The target is a cyclophilin TM1367-like domain-containing protein from Nitrososphaerota.

Target sequence: MRKAVSLEFSELHEKVIIELDDSQSPKTVRAIINNLPIKVTVNRWGDELYTDETPVKAGEENAKSVVSLLDVAYWPEGSALCFFYGLTPISKQGKILPYSPVNIIGRIMSKPTANIQEFLKSVEKTHVSNKVPVTLSQL

Starting antibody Fv, with heavy and light chains each numbered sequentially: VH: EVKLEESGGGLVQPGGSMKLSCVASRFNFSLHGMNWVRQSPEKGLEWVAQIRSRAKDYATHYAESVKGRFTISRDDSKSSVYLQMNNLRAEDTGIYYCTGGNFFNWGQGTLVTVSA VL: DIVMTQAAPSVPVTPGESVSISCRSSKSLLSSSGDNLLYWFLQRPGQSPQLLIYRATNQFSGVPDRFSGSGSGTAFTLRISRVEAEDVGVYYCMQAIEPPYTFGAGTKLELK

Computed backbone of the complex, before any changes:
């Protein structure tokens, strides 16, 4: 099952489309859908954006220690969503390494109106309290 | 860059108590577990205690040698992890490091000496 | 508890040589995600431990390429190619598969 959802950055006036895909993490994807809409904040870590704790509760489910560009994942250790726009600070040899193993839940399907690096910088610059509010919603 | 700074070590008599602190900076502390690891000439490196993140209900784990005497705690609003050490023994002497749940970042350590 | 064994307490080395340091665990360190949760640290005199290798084979950020890790399950090796003077110190392996997390006794790398 695949389902389109939106990730809205209200303070940046940006909207990113994500396709949830339950092929690798069906229990996790179901838990995410059951909790929509999810209102959280995001932070930047290298070229990854990751959320603060979400209300989604899930354990490891086919968790990966290497991910692909534009993957969206759930991080069980922090109950967080992760959006991989590129290399993390611990990445090596061109491989994108999450902080610890993550459940793959989908892919980023749309690009922000700015280029990716400008977008990531704008997330970092709007951290008045080091947090940028976002809402994940059904389309 | 992540920075971990321990404090609170010093000299204490056997049977005494001491509380160690570790402050993290440039780190989304609330999402991560934290550990204390100690080092002595006799035993080398020895993991002491872990406290998990809020997402894991702040679950704690302890080395058998310190269970019932040591308590790990955290204050996410201060980006701090603590180790309360009670009924201290000579064998608790060592350098105490705080380190993250993935053991990627380590502080400089704080010395605890338990001696009469 | 998982016992971590580093059989050699010290290894003398001449700068420019390559060396290998061994570590064995009493139980498999292979996680359900397919990672071997084995870590290598270097502790130089007067310093805290610094991470060299995580999950058995991954060089940590800033670690020179001459450090490499290999192995799986219960047997692991840290290899140092072309040893340099700053590589002197004590090398520890550690398992992170389950609490209590445990370290080897260390292997001291000494210049001849």
């Amino acid at each position: 099952m695949r389902k389109a959802v939106s990730l809205e950055f209200s303070e940046l006036h940006e909207k990113v489309i994500i396709e949830l895909d339950d092929s690798q993490s069906p229990k996790t994807v179901r838990a995410i859908i059951n909790n929509l809409p999810i209102k959280v904040t995001v932070n930047r870590w290298g070229d990854e954006l990751y959320t603060d704790e979400t209300p989604v509760k899930a354990g490891e489910e086919n968790a990966k220690s290497v991910v692909s560009l534009l993957d969206v994942a759930y991080w069980p250790e922090g109950s967080a969503l992760c959006f991989f726009y590129g290399l993390t600070p611990i990445s090596k040899q061109g491989k994108i390494l999450p902080y610890s193993p993550v459940n793959i839940i989908g892919r980023i399907m749309s690009k922000p109106t700015a280029n990716i690096q400008e977008f990531l910088k704008s997330v970092e610059k709007t951290h008045v309290s080091n947090k940028v509010p976002v809402t994940l919603s059904q389309l | 860059e992540v920075k971990l700074e321990e404090s609170g070590g010093g000299l204490v008599q056997p049977g005494g108590s001491m509380k160690l602190s570790c402050v993290a900076s440039r780190f989304n502390f609330s999402l991560h577990g934290m550990n204390w690891v100690r080092q002595s000439p006799e035993k080398g490196l020895e993991w002491v205690a872990q406290i998990r993140s809020r997402a894991k209900d702040y679950a704690t784990h302890y080395a058998e040698s310190v269970k019932g005497r040591f308590t790990i705690s955290r204050d996410d609003s201060k980006s701090s992890v603590y180790l309360q050490m009670n009924n201290l023994r000579a064998e608790d002497t060592g350098i105490y490091y705080c380190t993250g749940g993935n053991f990627f970042n380590w502080g400089q350590g704080t010395l605890v000496t338990v001696s009469a | 508890d998982i016992v971590m064994t580093q059989a050699a307490p010290s290894v003398p080395v001449t700068p420019g040589e390559s060396v290998s340091i061994s570590c064995r665990s009493s139980k498999s360190l292979l996680s359900s995600s397919g990672d071997n949760l084995l870590y290598w640290f270097l502790q130089r005199p007067g310093q805290s431990p610094q991470l060299l290798i995580y999950r058995a084979t991954n060089q940590f950020s800033g670690v020179p390429d001459r450090f490499s890790g290999s192995g799986s399950g219960t047997a692991f090796t840290l290899r140092i190619s072309r040893v340099e003077a700053e590589d002197v110190g004590v090398y520890y392996c550690m398992q992170a598969i389950e609490p209590p997390y445990t370290f080897g006794a260390g292997t001291k790398l000494e210049l001849k």

All structures and binding effects here are computed estimates that only experiments could confirm.

## Mutant 1: heavy 53

Would asparagine in place of heavy Ser53 likely compromise the binder's hold on the target?

Result: Yes, the predicted hold weakens. This CDR-H2 serine hydrogen-bonds to the backbone of target Glu77. The longer asparagine may not fit these surroundings, but the mutant has no reliable pose to inspect.

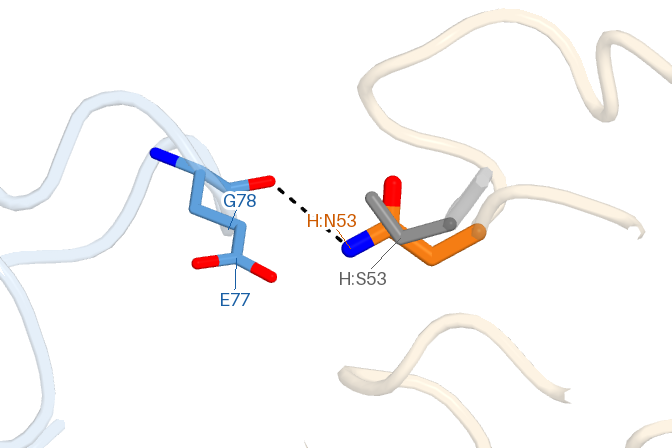
Asparagine (orange) in place of heavy Ser53 (gray), with target Glu77 and Gly78 (blue). In every panel, a dashed line is a polar contact in that particular model; only those that persist from model to model count as bonds in the text.

## Mutant 2: heavy 28, light 98

If you tried aspartate in place of heavy Asn28 and glutamine in place of light Glu98, what would you anticipate?

Result: A large decline in predicted binding. Heavy Asn28, in CDR-H1, rests against target Tyr50 and hydrogen-bonds to target Asp52, while light Glu98, in CDR-L3, makes no lasting contact. The two aspartates might repel, but the new pose is uncertain and neither swap is isolated.

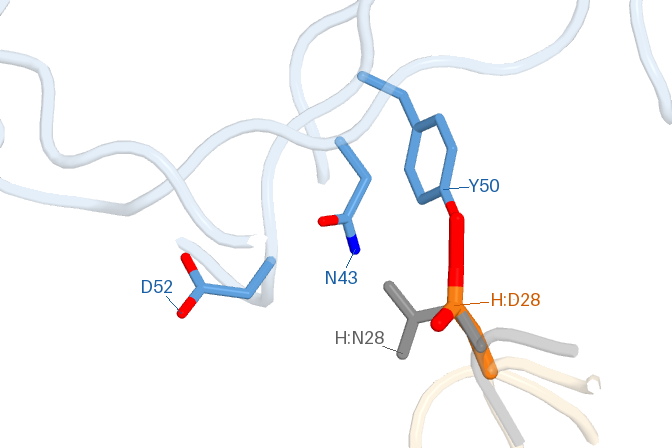
Aspartate in place of heavy Asn28, with target Asn43, Tyr50 and Asp52.

## Mutant 3: heavy 31

Would the antibody bind better or worse with serine in place of heavy Leu31?

Result: Far worse, by prediction. This CDR-H1 leucine nestles against target Tyr50, Asp52, Glu53 and Trp75. Small, polar serine probably cannot cover those aromatic rings, and no convincing complex emerges.

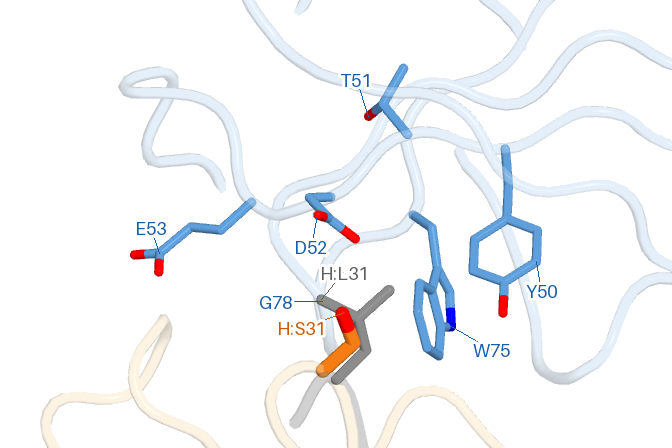
Serine in place of heavy Leu31, with target Tyr50, Asp52, Glu53 and Trp75.

## Mutant 4: heavy 52, light 60

With histidine in place of heavy Arg52 and tryptophan in place of light Phe60, where does the mutant land relative to the running best?

Result: About on par in predicted binding. Histidine gives up a CDR-H2 salt bridge to target Glu77, while tryptophan, in CDR-L2, presses on target Ile90, which phenylalanine only grazes.

Elsewhere, hydrogen bonds form from the heavy Gly101 backbone to target Tyr99 and from heavy Asn102 to target Glu77, but heavy Phe104 leaves target Ile90. Gains and losses seem to cancel, and the starting design remains the running best.

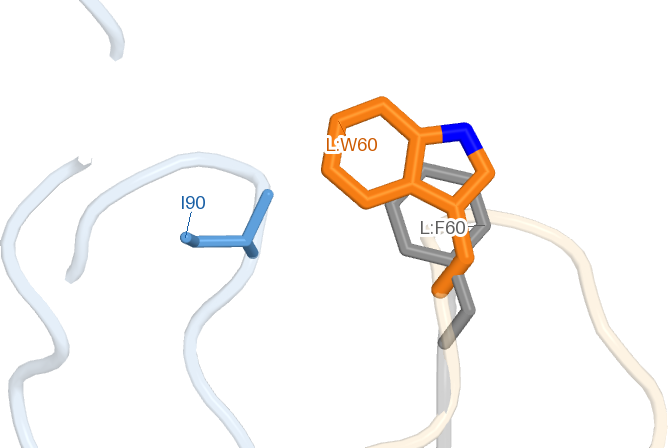
Tryptophan in place of light Phe60, with target Ile90.

## Mutant 5: heavy 102

In which direction does histidine in place of heavy Asn102 push binding?

Result: Downward, as computed. This CDR-H3 asparagine lies against target Tyr99 and hydrogen-bonds to its backbone. Introduced alone, the ring may disrupt that bond without compensation, though its placement is unresolved.

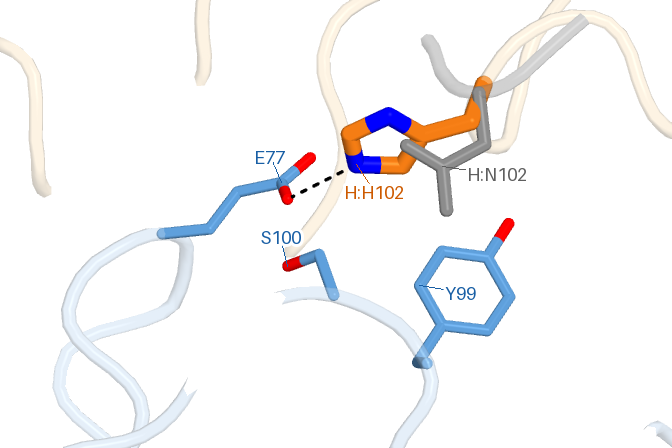
Histidine in place of heavy Asn102, with target Glu77, Tyr99 and Ser100.

## Mutant 6: heavy 31, light 33

Is a mutant with arginine in place of heavy Leu31 and valine in place of light Ser33 worth pursuing?

Result: No, it is expected to bind worse. Arginine brings charge to leucine's seat on target Tyr50 and Trp75, and valine adds a branch where CDR-L1 meets target Pro101. Either could be responsible, and no dependable pose settles the matter.

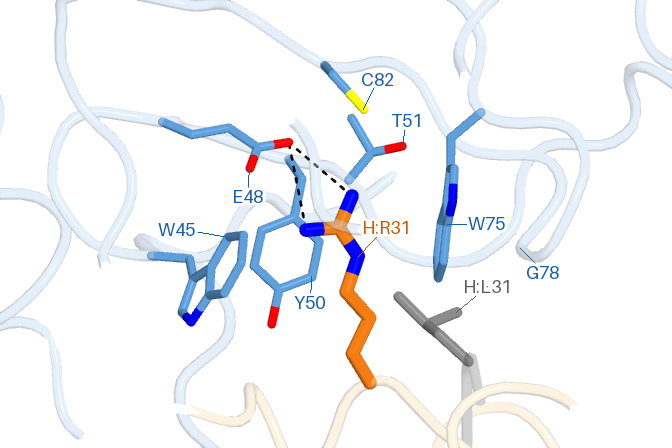
Arginine in place of heavy Leu31, with target Trp45, Glu48, Tyr50 and Trp75.

## Mutant 7: heavy 31, light 32

Would tyrosine in place of heavy Leu31 and glutamate in place of light Ser32 likely loosen the binder's hold?

Result: Yes, the modelled hold weakens greatly. Tyrosine may crowd the patch around target Tyr50 and Trp75. Light Ser32, in CDR-L1, brushes target Glu60, which could repel a glutamate. Without a clear pose, both explanations are tentative.

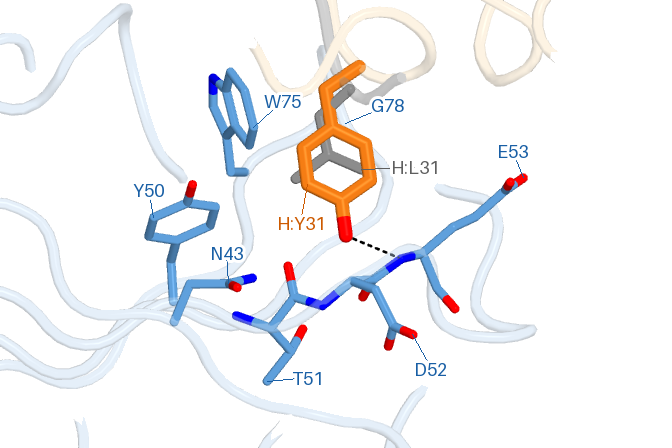
Tyrosine in place of heavy Leu31, with target Tyr50, Asp52 and Trp75.

## Mutant 8: heavy 104, light 61

What would you anticipate from leucine in place of heavy Phe104 and aspartate in place of light Ser61?

Result: A steep predicted decline. Heavy Phe104, in CDR-H3, lies against target Ile90 and Tyr99, while light Ser61, in CDR-L2, skims target Pro89 and Lys92. Losing the broad ring is a plausible cause, but the swaps come together and their contacts are uncertain.

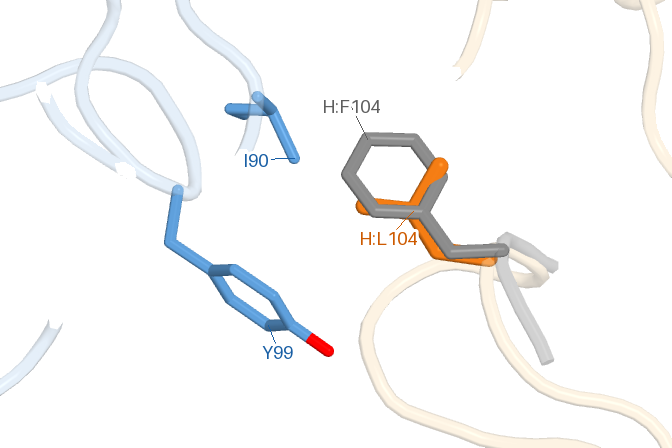
Leucine in place of heavy Phe104, with target Ile90 and Tyr99.

## Mutant 9: heavy 31, light 55 and 60

Is binding better or worse with tyrosine in place of heavy Leu31, leucine in place of light Arg55 and lysine in place of light Phe60?

Result: Far worse, as modelled, with no settled pose. In CDR-L2, the original arginine lightly touches target Ser65, Leu97, Pro98, Ser100 and Pro101, and the phenylalanine grazes target Ile90 and Lys92. Tyrosine again replaces a well-packed leucine, making it a suspect without proving it the cause.

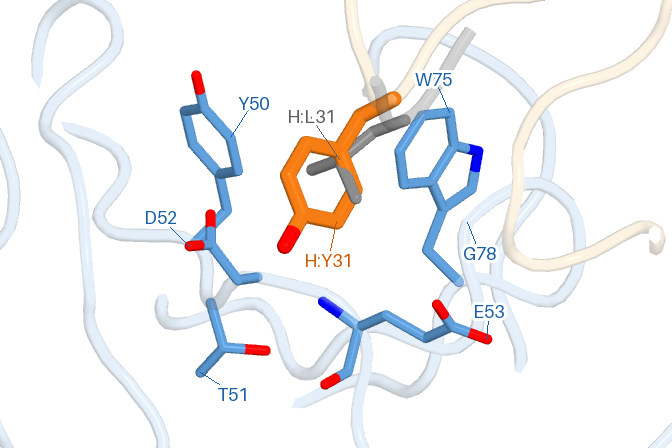
Tyrosine in place of heavy Leu31, laid onto the earlier design's pose, with target Tyr50 and Trp75.

## Mutant 10: heavy 32, 33 and 102

Where does a mutant with methionine in place of heavy His32, tryptophan in place of heavy Gly33 and histidine in place of heavy Asn102 land relative to the running best?

Result: Above it in predicted binding, so all three swaps carry forward. In CDR-H1, methionine only brushes target Tyr99, whereas heavy His32 rests on target Trp75 and Tyr99. Tryptophan leans on target Glu77, which glycine hardly reaches.

Heavy His102 trades the backbone bond at target Tyr99 for a hydrogen bond to target Glu77, and sits against both residues and target Ser100. Heavy Arg52 loses its salt bridge to that glutamate. Since this histidine fares worse alone, the gain appears to depend on one or both accompanying swaps.

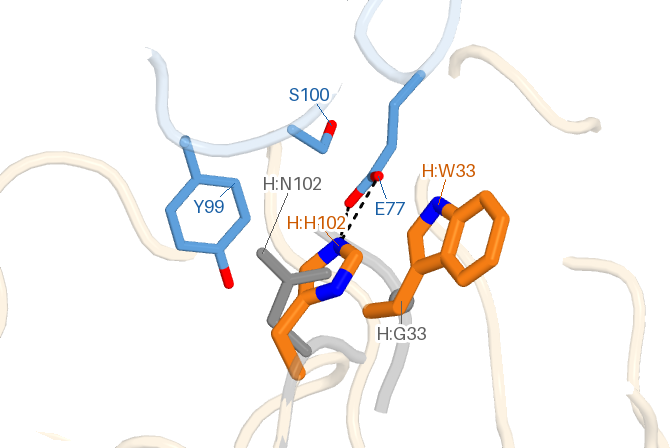
Histidine in place of heavy Asn102 and tryptophan in place of heavy Gly33, with target Glu77, Tyr99 and Ser100.

## Mutant 11: heavy 102, light 35

Which way do tyrosine in place of heavy His102 and tryptophan in place of light Asp35 push binding?

Result: Sharply downward, by prediction. The histidine hydrogen-bonds to target Glu77, and the CDR-L1 aspartate to target Ser65. Larger rings may spoil both polar contacts, though no trustworthy pose shows which matters more.

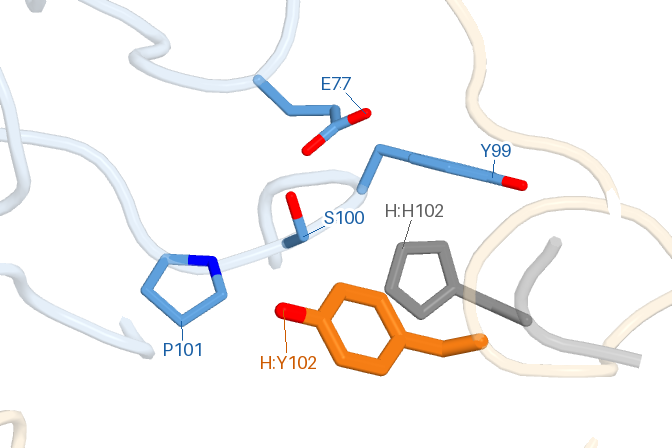
Tyrosine in place of heavy His102, with target Glu77, Tyr99, Ser100 and Pro101.

## Mutant 12: heavy 53

Is asparagine in place of heavy Ser53 worth pursuing on the running best?

Result: Yes, it is predicted to bind better and is kept. Serine now scarcely reaches target Glu77, and the longer asparagine restores the hydrogen bond to its backbone. The same swap hurts the starting design, so the intervening swaps have probably altered the distance to be spanned.

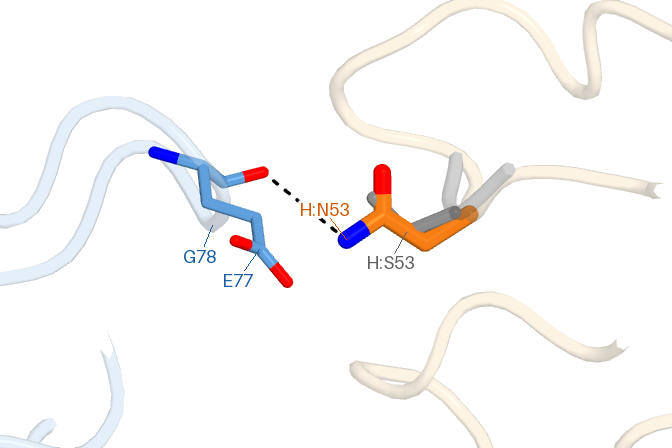
Asparagine in place of heavy Ser53, with target Glu77 and Gly78.

## Mutant 13: heavy 31

Would tryptophan in place of heavy Leu31 likely compromise the hold?

Result: Yes, the computed hold weakens. Tryptophan keeps leucine's packing against target Tyr50 and Trp75 and adds a hydrogen bond to that tyrosine, so the contacts do not explain the loss. Leucine's shape may simply fit better.

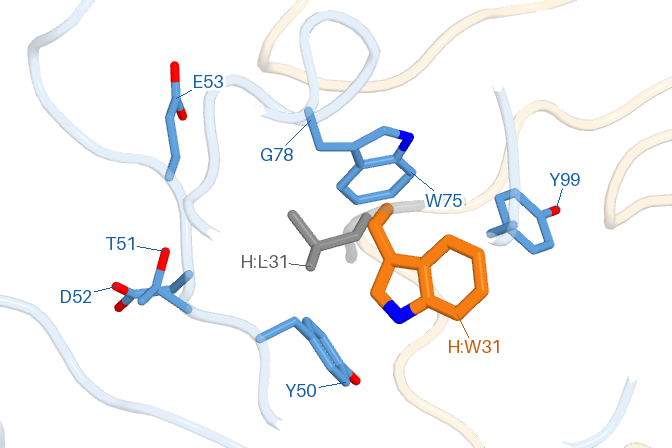
Tryptophan in place of heavy Leu31, with target Tyr50, Trp75 and Tyr99.

## Mutant 14: heavy 28, light 54

If you tried aspartate in place of heavy Asn28 and phenylalanine in place of light Tyr54, what would you expect?

Result: A predicted improvement, and both swaps join the running best. Aspartate exchanges a hydrogen bond to target Asp52 for packing against target Tyr50. The framework phenylalanine keeps tyrosine's contact with target Ile90 and adds target Leu97, while light Ser61 gains a hydrogen bond to the backbone of target Pro89.

Dropping the hydroxyl plausibly suits this hydrophobic patch. Neither swap is tested alone, however, and the same aspartate appears in the much poorer mutant 2.

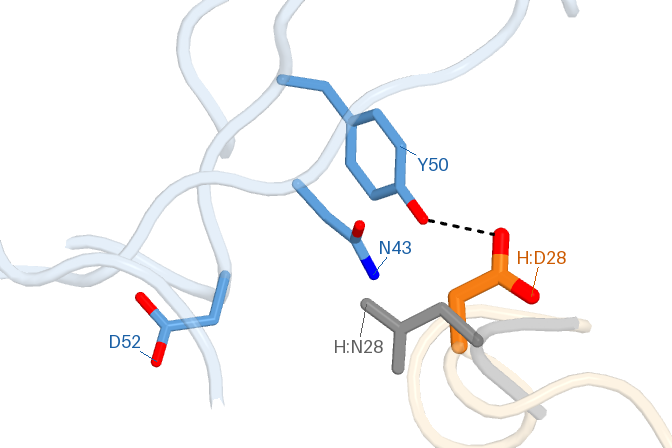
Aspartate in place of heavy Asn28, with target Asn43, Tyr50 and Asp52.

## Mutant 15: heavy 101

Would the antibody bind better or worse with arginine in place of heavy Gly101?

Result: Worse, according to the prediction. This CDR-H3 glycine just grazes target Tyr99. Arginine forms a salt bridge with target Glu77, but heavy His102 shifts its packing from that glutamate to target Ser100. Disturbing the neighbour may cost more than the bridge earns.

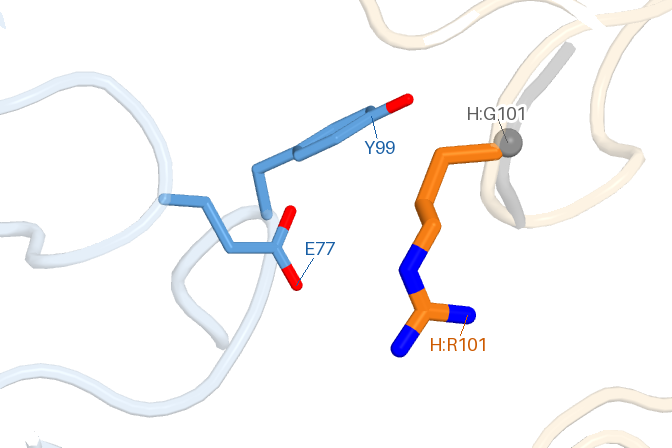
Arginine in place of heavy Gly101, with target Glu77 and Tyr99.

## Mutant 16: heavy 102

Where does glutamate in place of heavy His102 land relative to the running best?

Result: Far below it in modelled binding. Histidine's hydrogen bond and packing with target Glu77 vanish, and only a faint touch on target Tyr99 remains. Repulsion between the two carboxylates is a likely reason.

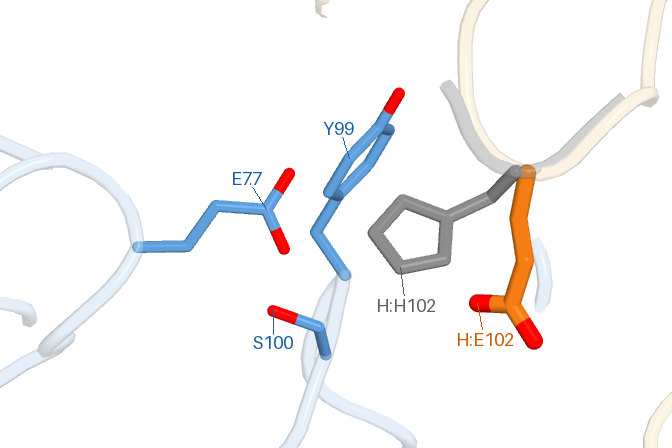
Glutamate in place of heavy His102, with target Glu77, Tyr99 and Ser100.

## What the target wants

The overall best is mutant 14, predicted to bind far better than the start, with a confidently modelled interface. It carries heavy Asp28, Met32, Trp33, Asn53 and His102, plus light Phe54.

Final sequence: VH: EVKLEESGGGLVQPGGSMKLSCVASRFDFSLMWMNWVRQSPEKGLEWVAQIRNRAKDYATHYAESVKGRFTISRDDSKSSVYLQMNNLRAEDTGIYYCTGGHFFNWGQGTLVTVSA VL: DIVMTQAAPSVPVTPGESVSISCRSSKSLLSSSGDNLLYWFLQRPGQSPQLLIFRATNQFSGVPDRFSGSGSGTAFTLRISRVEAEDVGVYYCMQAIEPPYTFGAGTKLELK

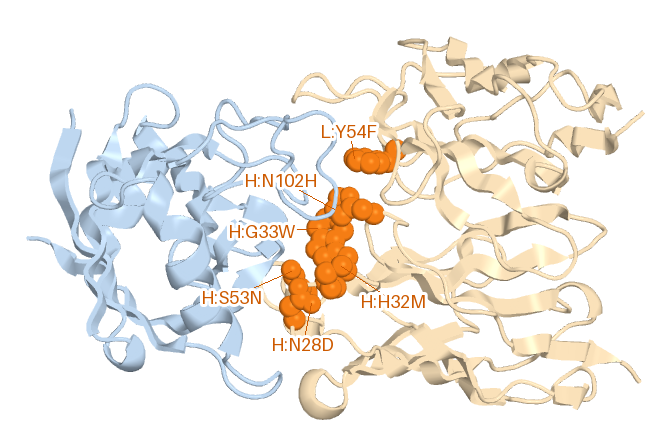
The final complex, with the target pale blue, the binder pale orange and side chains that differ from the start as orange spheres.

The predictions favor surrounding target Glu77 with rings and hydrogen-bond donors: heavy Trp33 and His102, introduced together with heavy Met32, and then heavy Asn53 to reach its backbone. They also favor a medium aliphatic side chain, heavy Leu31, against target Tyr50 and Trp75. With less certainty, since the evidence comes from paired swaps, they support aromatic heavy Phe104 and light Phe54 around target Ile90, heavy Asp28 on target Tyr50, and a small polar partner, light Asp35, for target Ser65.

They argue against shrinking or enlarging heavy Leu31, placing an acid at heavy 102, or adding arginine at heavy 101 for the sake of a salt bridge. Heavy His102 and Asn53 are also best avoided as lone swaps on the starting design, since each is favored only in company.